Designing a minibinder against shikimate kinase

The target is shikimate kinase from Suicoccus acidiformans.

Target sequence: MVMMKNIVLIGLPGSGKSTLGKLLADELNCTYYDMDCVIEDNLNQSIISIFKDKGEAYFREIEYNVADKITKHNQASVIATGGGVVTMQKTMVVLKENGYTIFLNRPLNKIYADIETKNRPLLRDNIFRLESLYNQRIHLYREYADYIIDNNGEINNCLDKLIEVSNKILLANT

Starting binder sequence: MTAEDELKRAVVEVAARRRADGYDDDALTYDLWEYLARYARRLGITDDEKIAEIIEEYPNAPPF

Nothing here was measured in the lab: the structures and all effects on binding are a model's predictions.

What happens when a loop of the starting binder receives the mutation Y23H?

Prediction: The variant outperforms the start in silico and becomes the working design. Neither tyrosine nor histidine holds a steady contact with the target, so local contacts do not explain the gain. Elsewhere, binder W33 now reaches target L123.

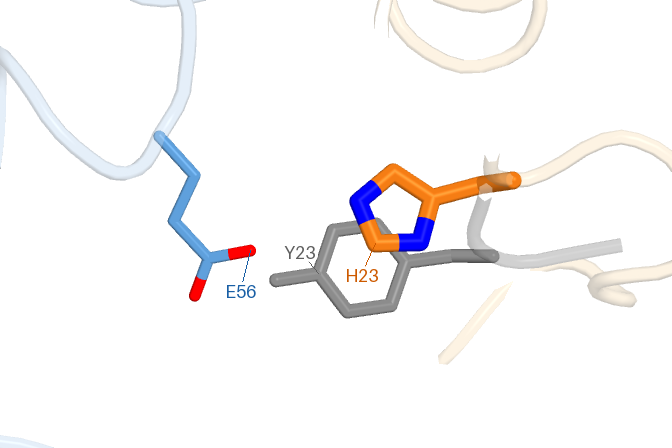
Binder mutation Y23H near target E56, with the old side chain in gray, the new one in orange and the target's residues in blue. Only one of the repeated predictions is pictured each time, with dashes for its possible hydrogen bonds; the text follows the consensus of the predictions, so the two can differ.

What follows from combining W33I and L36F in the binder's helix 2 with D48E in helix 3?

Prediction: Binding is predicted to strengthen, and all three mutations are carried forward. I33 keeps tryptophan's contact with target N126 but trades L123 for L122, while F36 lies against target I48 as leucine did. E48 retains the salt bridge to target R120, adds a hydrogen bond to the L122 backbone and rests along R120, P121 and L122. Glutamate's extra reach may help, but the credit cannot be divided among the three.

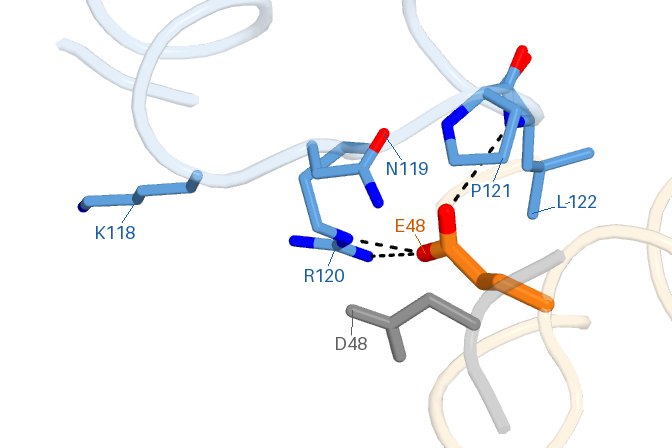
D48E beside target R120, P121 and L122.

How does the binder respond to Y30G, Y35E and R41Y, all in helix 2?

Prediction: The variant is predicted to bind far worse. Y30 lay against target P13, L123, N126, R129 and L130, whereas glycine only grazes that area. Y35 hydrogen-bonded to target D36 and touched I47, I48 and F51; glutamate keeps the isoleucine contacts but brings negative charge toward D36. R41Y removes a positive charge near target R120 without forming a steady contact. Losing the two tyrosines plausibly outweighs that relief.

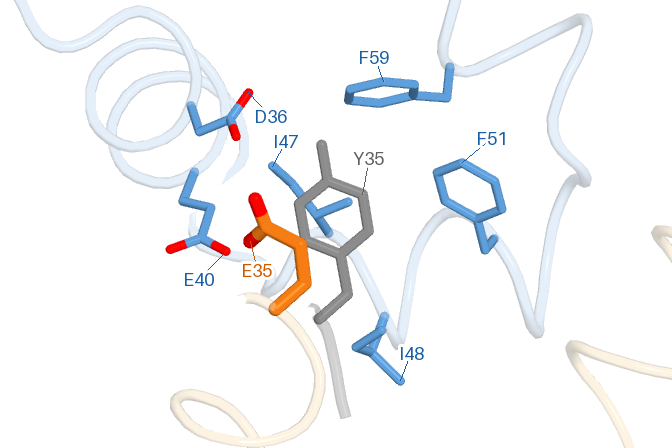
Y35E with target D36, E40, I47, I48, F51 and F59.

What does D21H do in the binder's helix 1?

Prediction: Predicted binding is about the same, and D21 stays. Aspartate only brushed target G55 and E56, and histidine finds no steady partner, so there seems little to gain or lose.

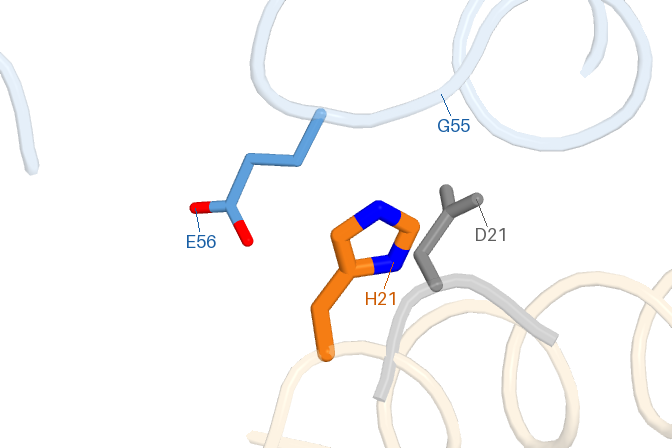
D21H near target G55 and E56.

What is the effect of R42L in helix 2?

Prediction: The variant performs much like the working design in silico and is not kept. Arginine formed a salt bridge with target E40 and leaned on S46, while leucine merely skims S46. The bridge appears dispensable, perhaps because binder R38 also pairs with E40.

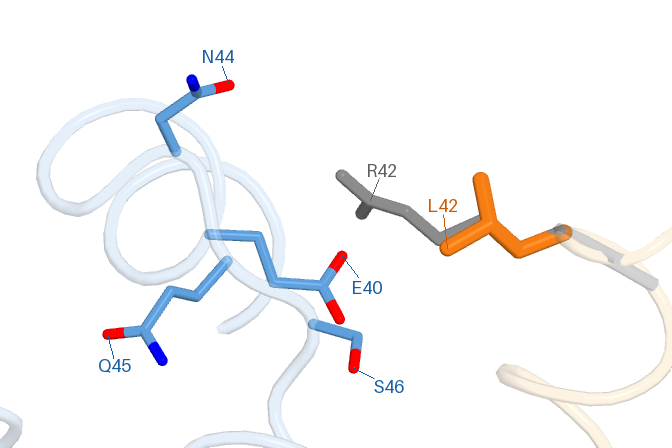
R42L beside target E40, N44, Q45 and S46.

What about R17Q in helix 1, together with Y35S and F36L in helix 2?

Prediction: Predicted binding is much weaker. Q17 touches target F51, K52 and G55 but lacks arginine's hydrogen bonds to the backbone of K52 and D53. Serine at binder position 35 reaches only target I48, giving up the hydrogen bond to D36 and the rest of tyrosine's packing. L36 still meets I48, as in the starting design, so the other two mutations are the likelier causes.

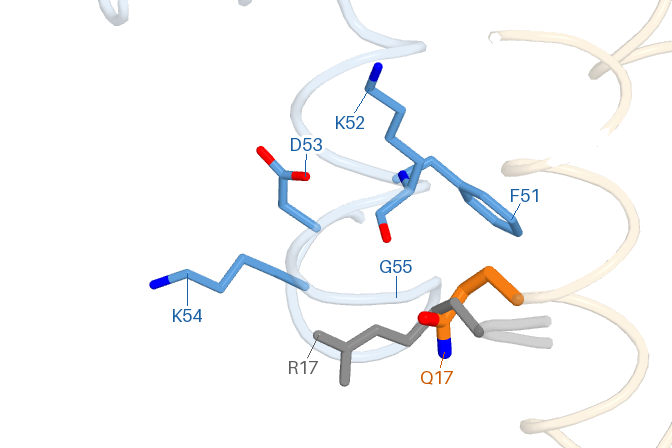
R17Q beside target F51, K52, D53, K54 and G55.

How does P59E, in the binder's helix 3, compare with the working design?

Prediction: It is predicted to bind better and joins the working design. Proline had no steady contact, whereas glutamate forms a salt bridge with target R129. Binder D26 also gains a hydrogen bond to target Q136, though some packing fades, including binder Y35 against target F51. Pairing an unused position with an opposite charge is a plausible source of the gain.

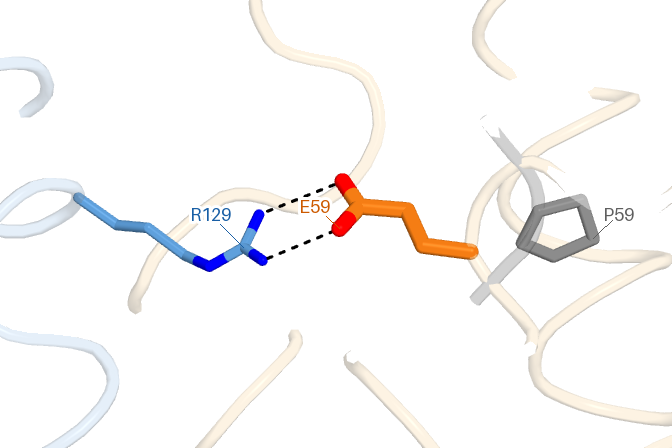
P59E and target R129.

What happens when a glutamate in helix 3 is shortened by E49D?

Prediction: Predicted binding hardly moves, and E49 is retained. Both side chains rest against target P121. Aspartate also comes near the negative charge of target D125, apparently at little cost.

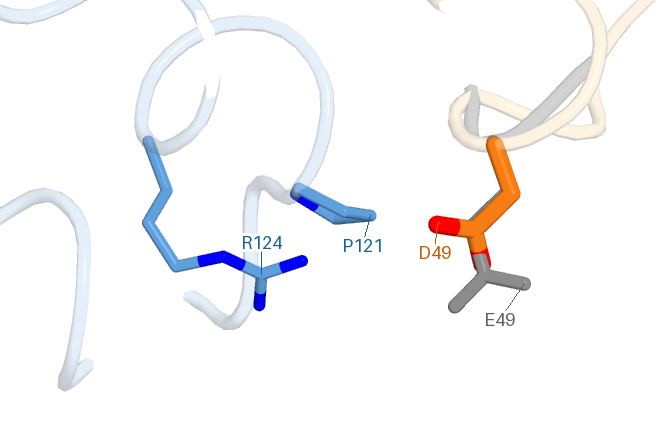
E49D near target P121 and R124.

What comes of A10V in helix 1 with Y30K and L32I in helix 2?

Prediction: The variant badly underperforms in silico, and the model cannot place it on the target with confidence, so its new contacts are unknown. Previously, A10 lightly touched target I48 and K52, L32 met F51, and Y30 sat among P13, L123, N126, R129 and L130. Lysine may suit that partly hydrophobic, arginine-bearing site poorly, though either of the other mutations could contribute.

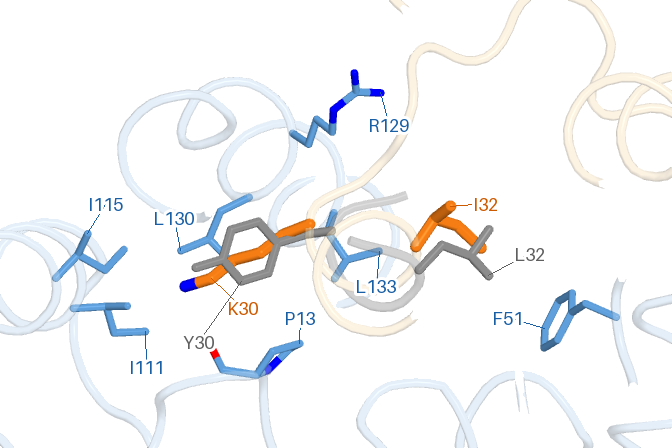
Y30K and L32I, with the variant laid onto the earlier design's pose, near target P13, F51, R129 and L130.

Where do D31Q, Y35E and A37R in helix 2 take the design?

Prediction: Together they are predicted to weaken binding sharply. Q31 exchanges the salt bridge to target R137 for a hydrogen bond, also touching P13 and G83 and bonding to the G84 backbone. E35 loses tyrosine's hydrogen bond to target D36 and sits near both D36 and E40. R37, replacing an alanine that scarcely reached the target, bonds to the P121 backbone but approaches R120. Repulsion between like charges may outweigh the new hydrogen bonds.

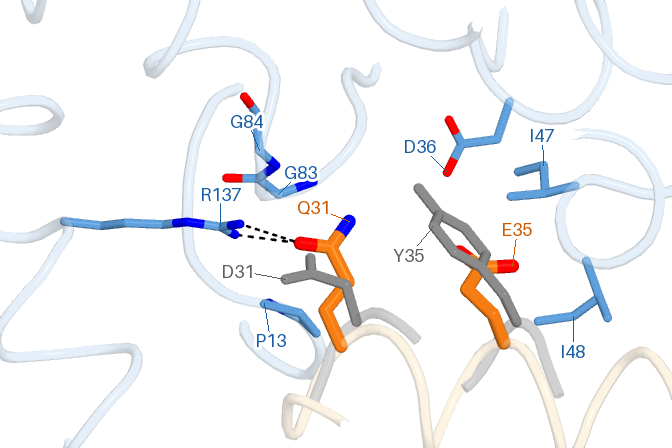
Y35E and D31Q with target P13, D36, I47, I48, G83, G84 and R137.

What does T29V do in the loop leading into helix 2?

Prediction: Predicted binding is far weaker. Threonine only grazed target R129 and L133, and valine has no steady contact, which hardly explains so large a drop. Nearby, however, hydrogen bonds vanish between binder D26 and target Q136, and between the binder's L28 backbone and target R129. One possibility is that threonine's hydroxyl caps the helix and holds the loop in shape.

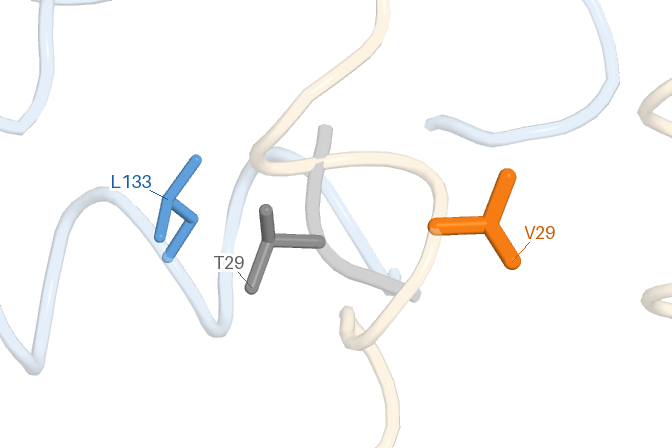
T29V near target L133.

How does helix 1 respond to V14Q?

Prediction: The variant is predicted to bind much worse. Valine nestled against target F51 and K52, but glutamine keeps only F51. The neighbors slip too: binder E13 leaves target K52, and binder R17 loses its hold on D53 and K54. A compact hydrophobic side chain may seat this helix better than a longer, polar one.

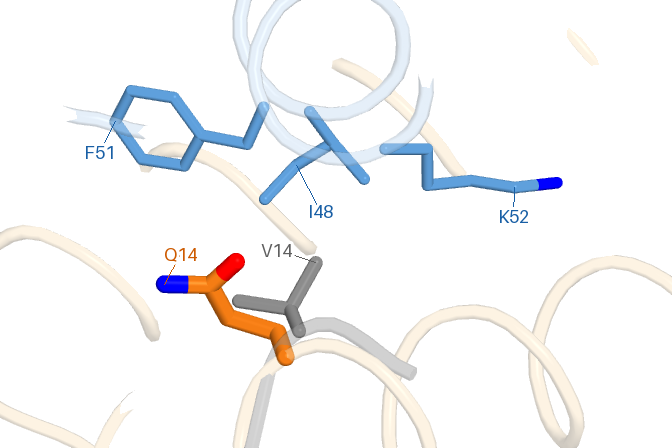
V14Q with target I48, F51 and K52.

What changes when Y39H swaps one ring for another in helix 2?

Prediction: The two designs are roughly level in silico, so Y39 remains. Histidine preserves the contact with target I48 and adds packing and a hydrogen bond at S46. Either ring seems adequate, and an extra hydrogen bond need not improve a design.

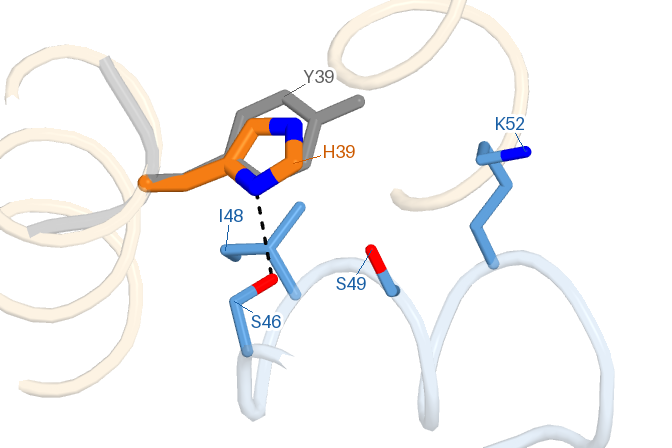
Y39H beside target S46, I48, S49 and K52.

What is the result of F36E in the same helix?

Prediction: Binding is predicted to weaken greatly. Phenylalanine lay against target I48, which glutamate hardly reaches. The binder shifts on the target, losing the salt bridge from its R18 to target E56 and its loop's hydrogen bonds to Q136 and R129. Since both leucine and phenylalanine make the I48 contact, this position probably needs hydrophobic bulk.

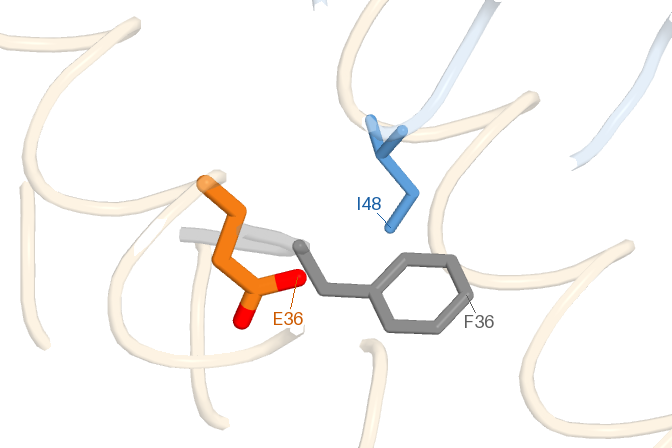
F36E and target I48.

How does D31W fare in helix 2?

Prediction: The variant underperforms the working design in silico. Tryptophan spreads across target F51, R60, G83 and L133 but gives up aspartate's salt bridge to R137. With the mutation tested alone, the result suggests that charge pairing is worth more here than a broader contact surface.

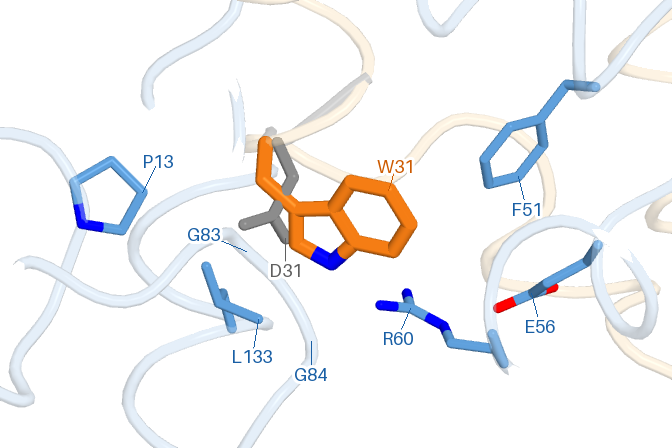
D31W among target P13, F51, R60, G83 and L133.

What follows from reversing a charge in helix 2 with R42E?

Prediction: Predicted binding is essentially unchanged, and R42 stays. The salt bridge to target E40 becomes a meeting of like charges, and the S46 contact disappears. As with leucine, this seems to matter little, perhaps because water screens charges at the edge of the site.

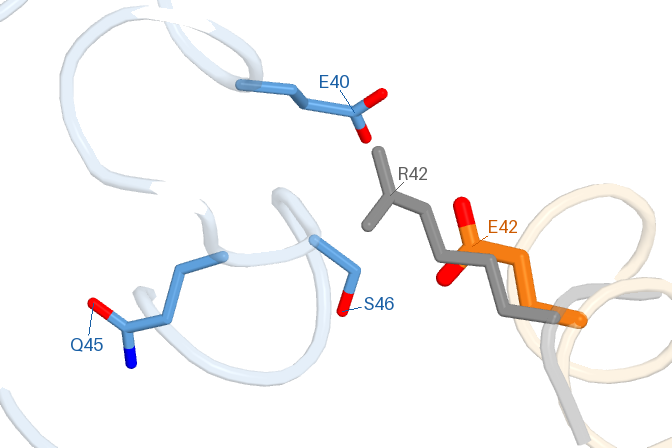
R42E near target E40, Q45 and S46.

What do L28Y in the loop, D31F in helix 2 and E48N in helix 3 do together?

Prediction: The combination is predicted to bind far worse. Y28 hydrogen-bonds to target E56, but the backbone bond to R129 is gone. F31 touches target F51, G84, L133 and R137 without aspartate's salt bridge. N48 lies along target N119, R120 and P121, losing both the R120 salt bridge and the bond to the L122 backbone. Removing acids that face target arginines may be the main cost, though no mutation is isolated.

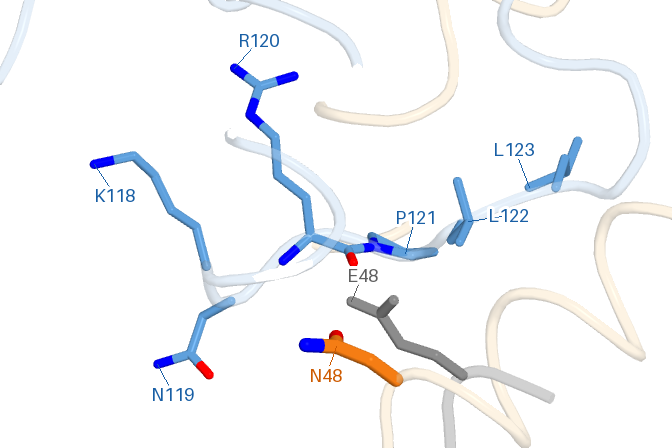
E48N beside target N119, R120, P121 and L122.

How do R17K in helix 1, T29A in the loop and I33M in helix 2 affect the design?

Prediction: Predicted binding is weaker. Lysine keeps the charge and the contacts with target K54 and G55, but not arginine's hydrogen bonds to the K52 and D53 backbone. A29 only brushes target R129 and, like valine, lacks a hydroxyl. M33 keeps target L122 and N126 but loses R129. Any of these could contribute.

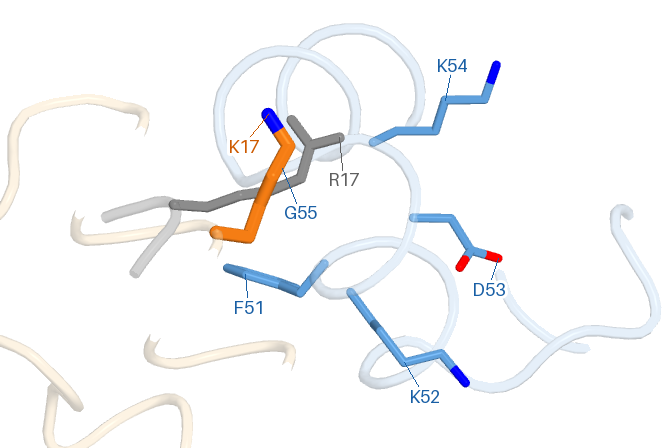
R17K beside target F51, K52, D53, K54 and G55.

The best design overall carries Y23H, W33I, L36F, D48E and P59E. It is predicted to bind far better than the start, with a confidently modelled interface.

Final binder sequence: MTAEDELKRAVVEVAARRRADGHDDDALTYDLIEYFARYARRLGITDEEKIAEIIEEYENAPPF

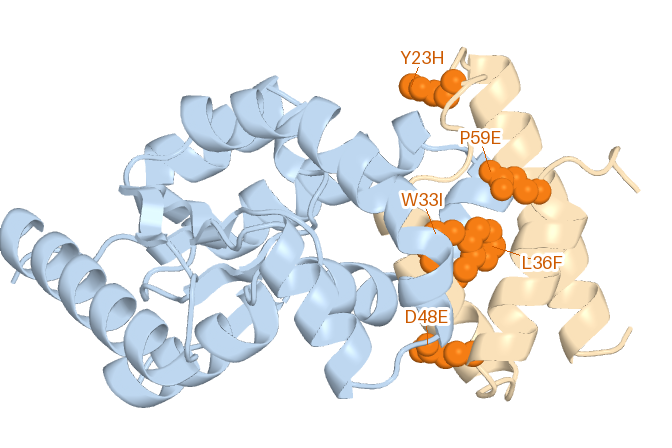
The final complex, with the target in pale blue, the binder in pale orange and side chains that differ from the start as orange spheres.

The predictions favor a binder that covers the target's I47, I48 and F51 patch with hydrophobic side chains: a compact one at binder position 14, a bulky one at 36, and L32 alongside. They also favor tyrosine at 35, bonding to target D36, and at 30, facing P13 and the L123 to L130 stretch, although both were only replaced in combinations.

Around that core, the predictions favor acids facing target arginines, with binder D31 at R137, E48 at R120 and E59 at R129. Evidence is most direct for D31 and E59. Threonine is preferred at binder position 29 and, less certainly, arginine at 17 for its bonds to the target backbone. Positions 21, 39, 42 and 49 tolerate the substitutions tried.

The changes to avoid, by these predictions, are polar or charged side chains at binder positions 14 and 36, an acid at 35 facing target D36, loss of the hydroxyl at 29, and trading the salt bridge at 31 for aromatic bulk.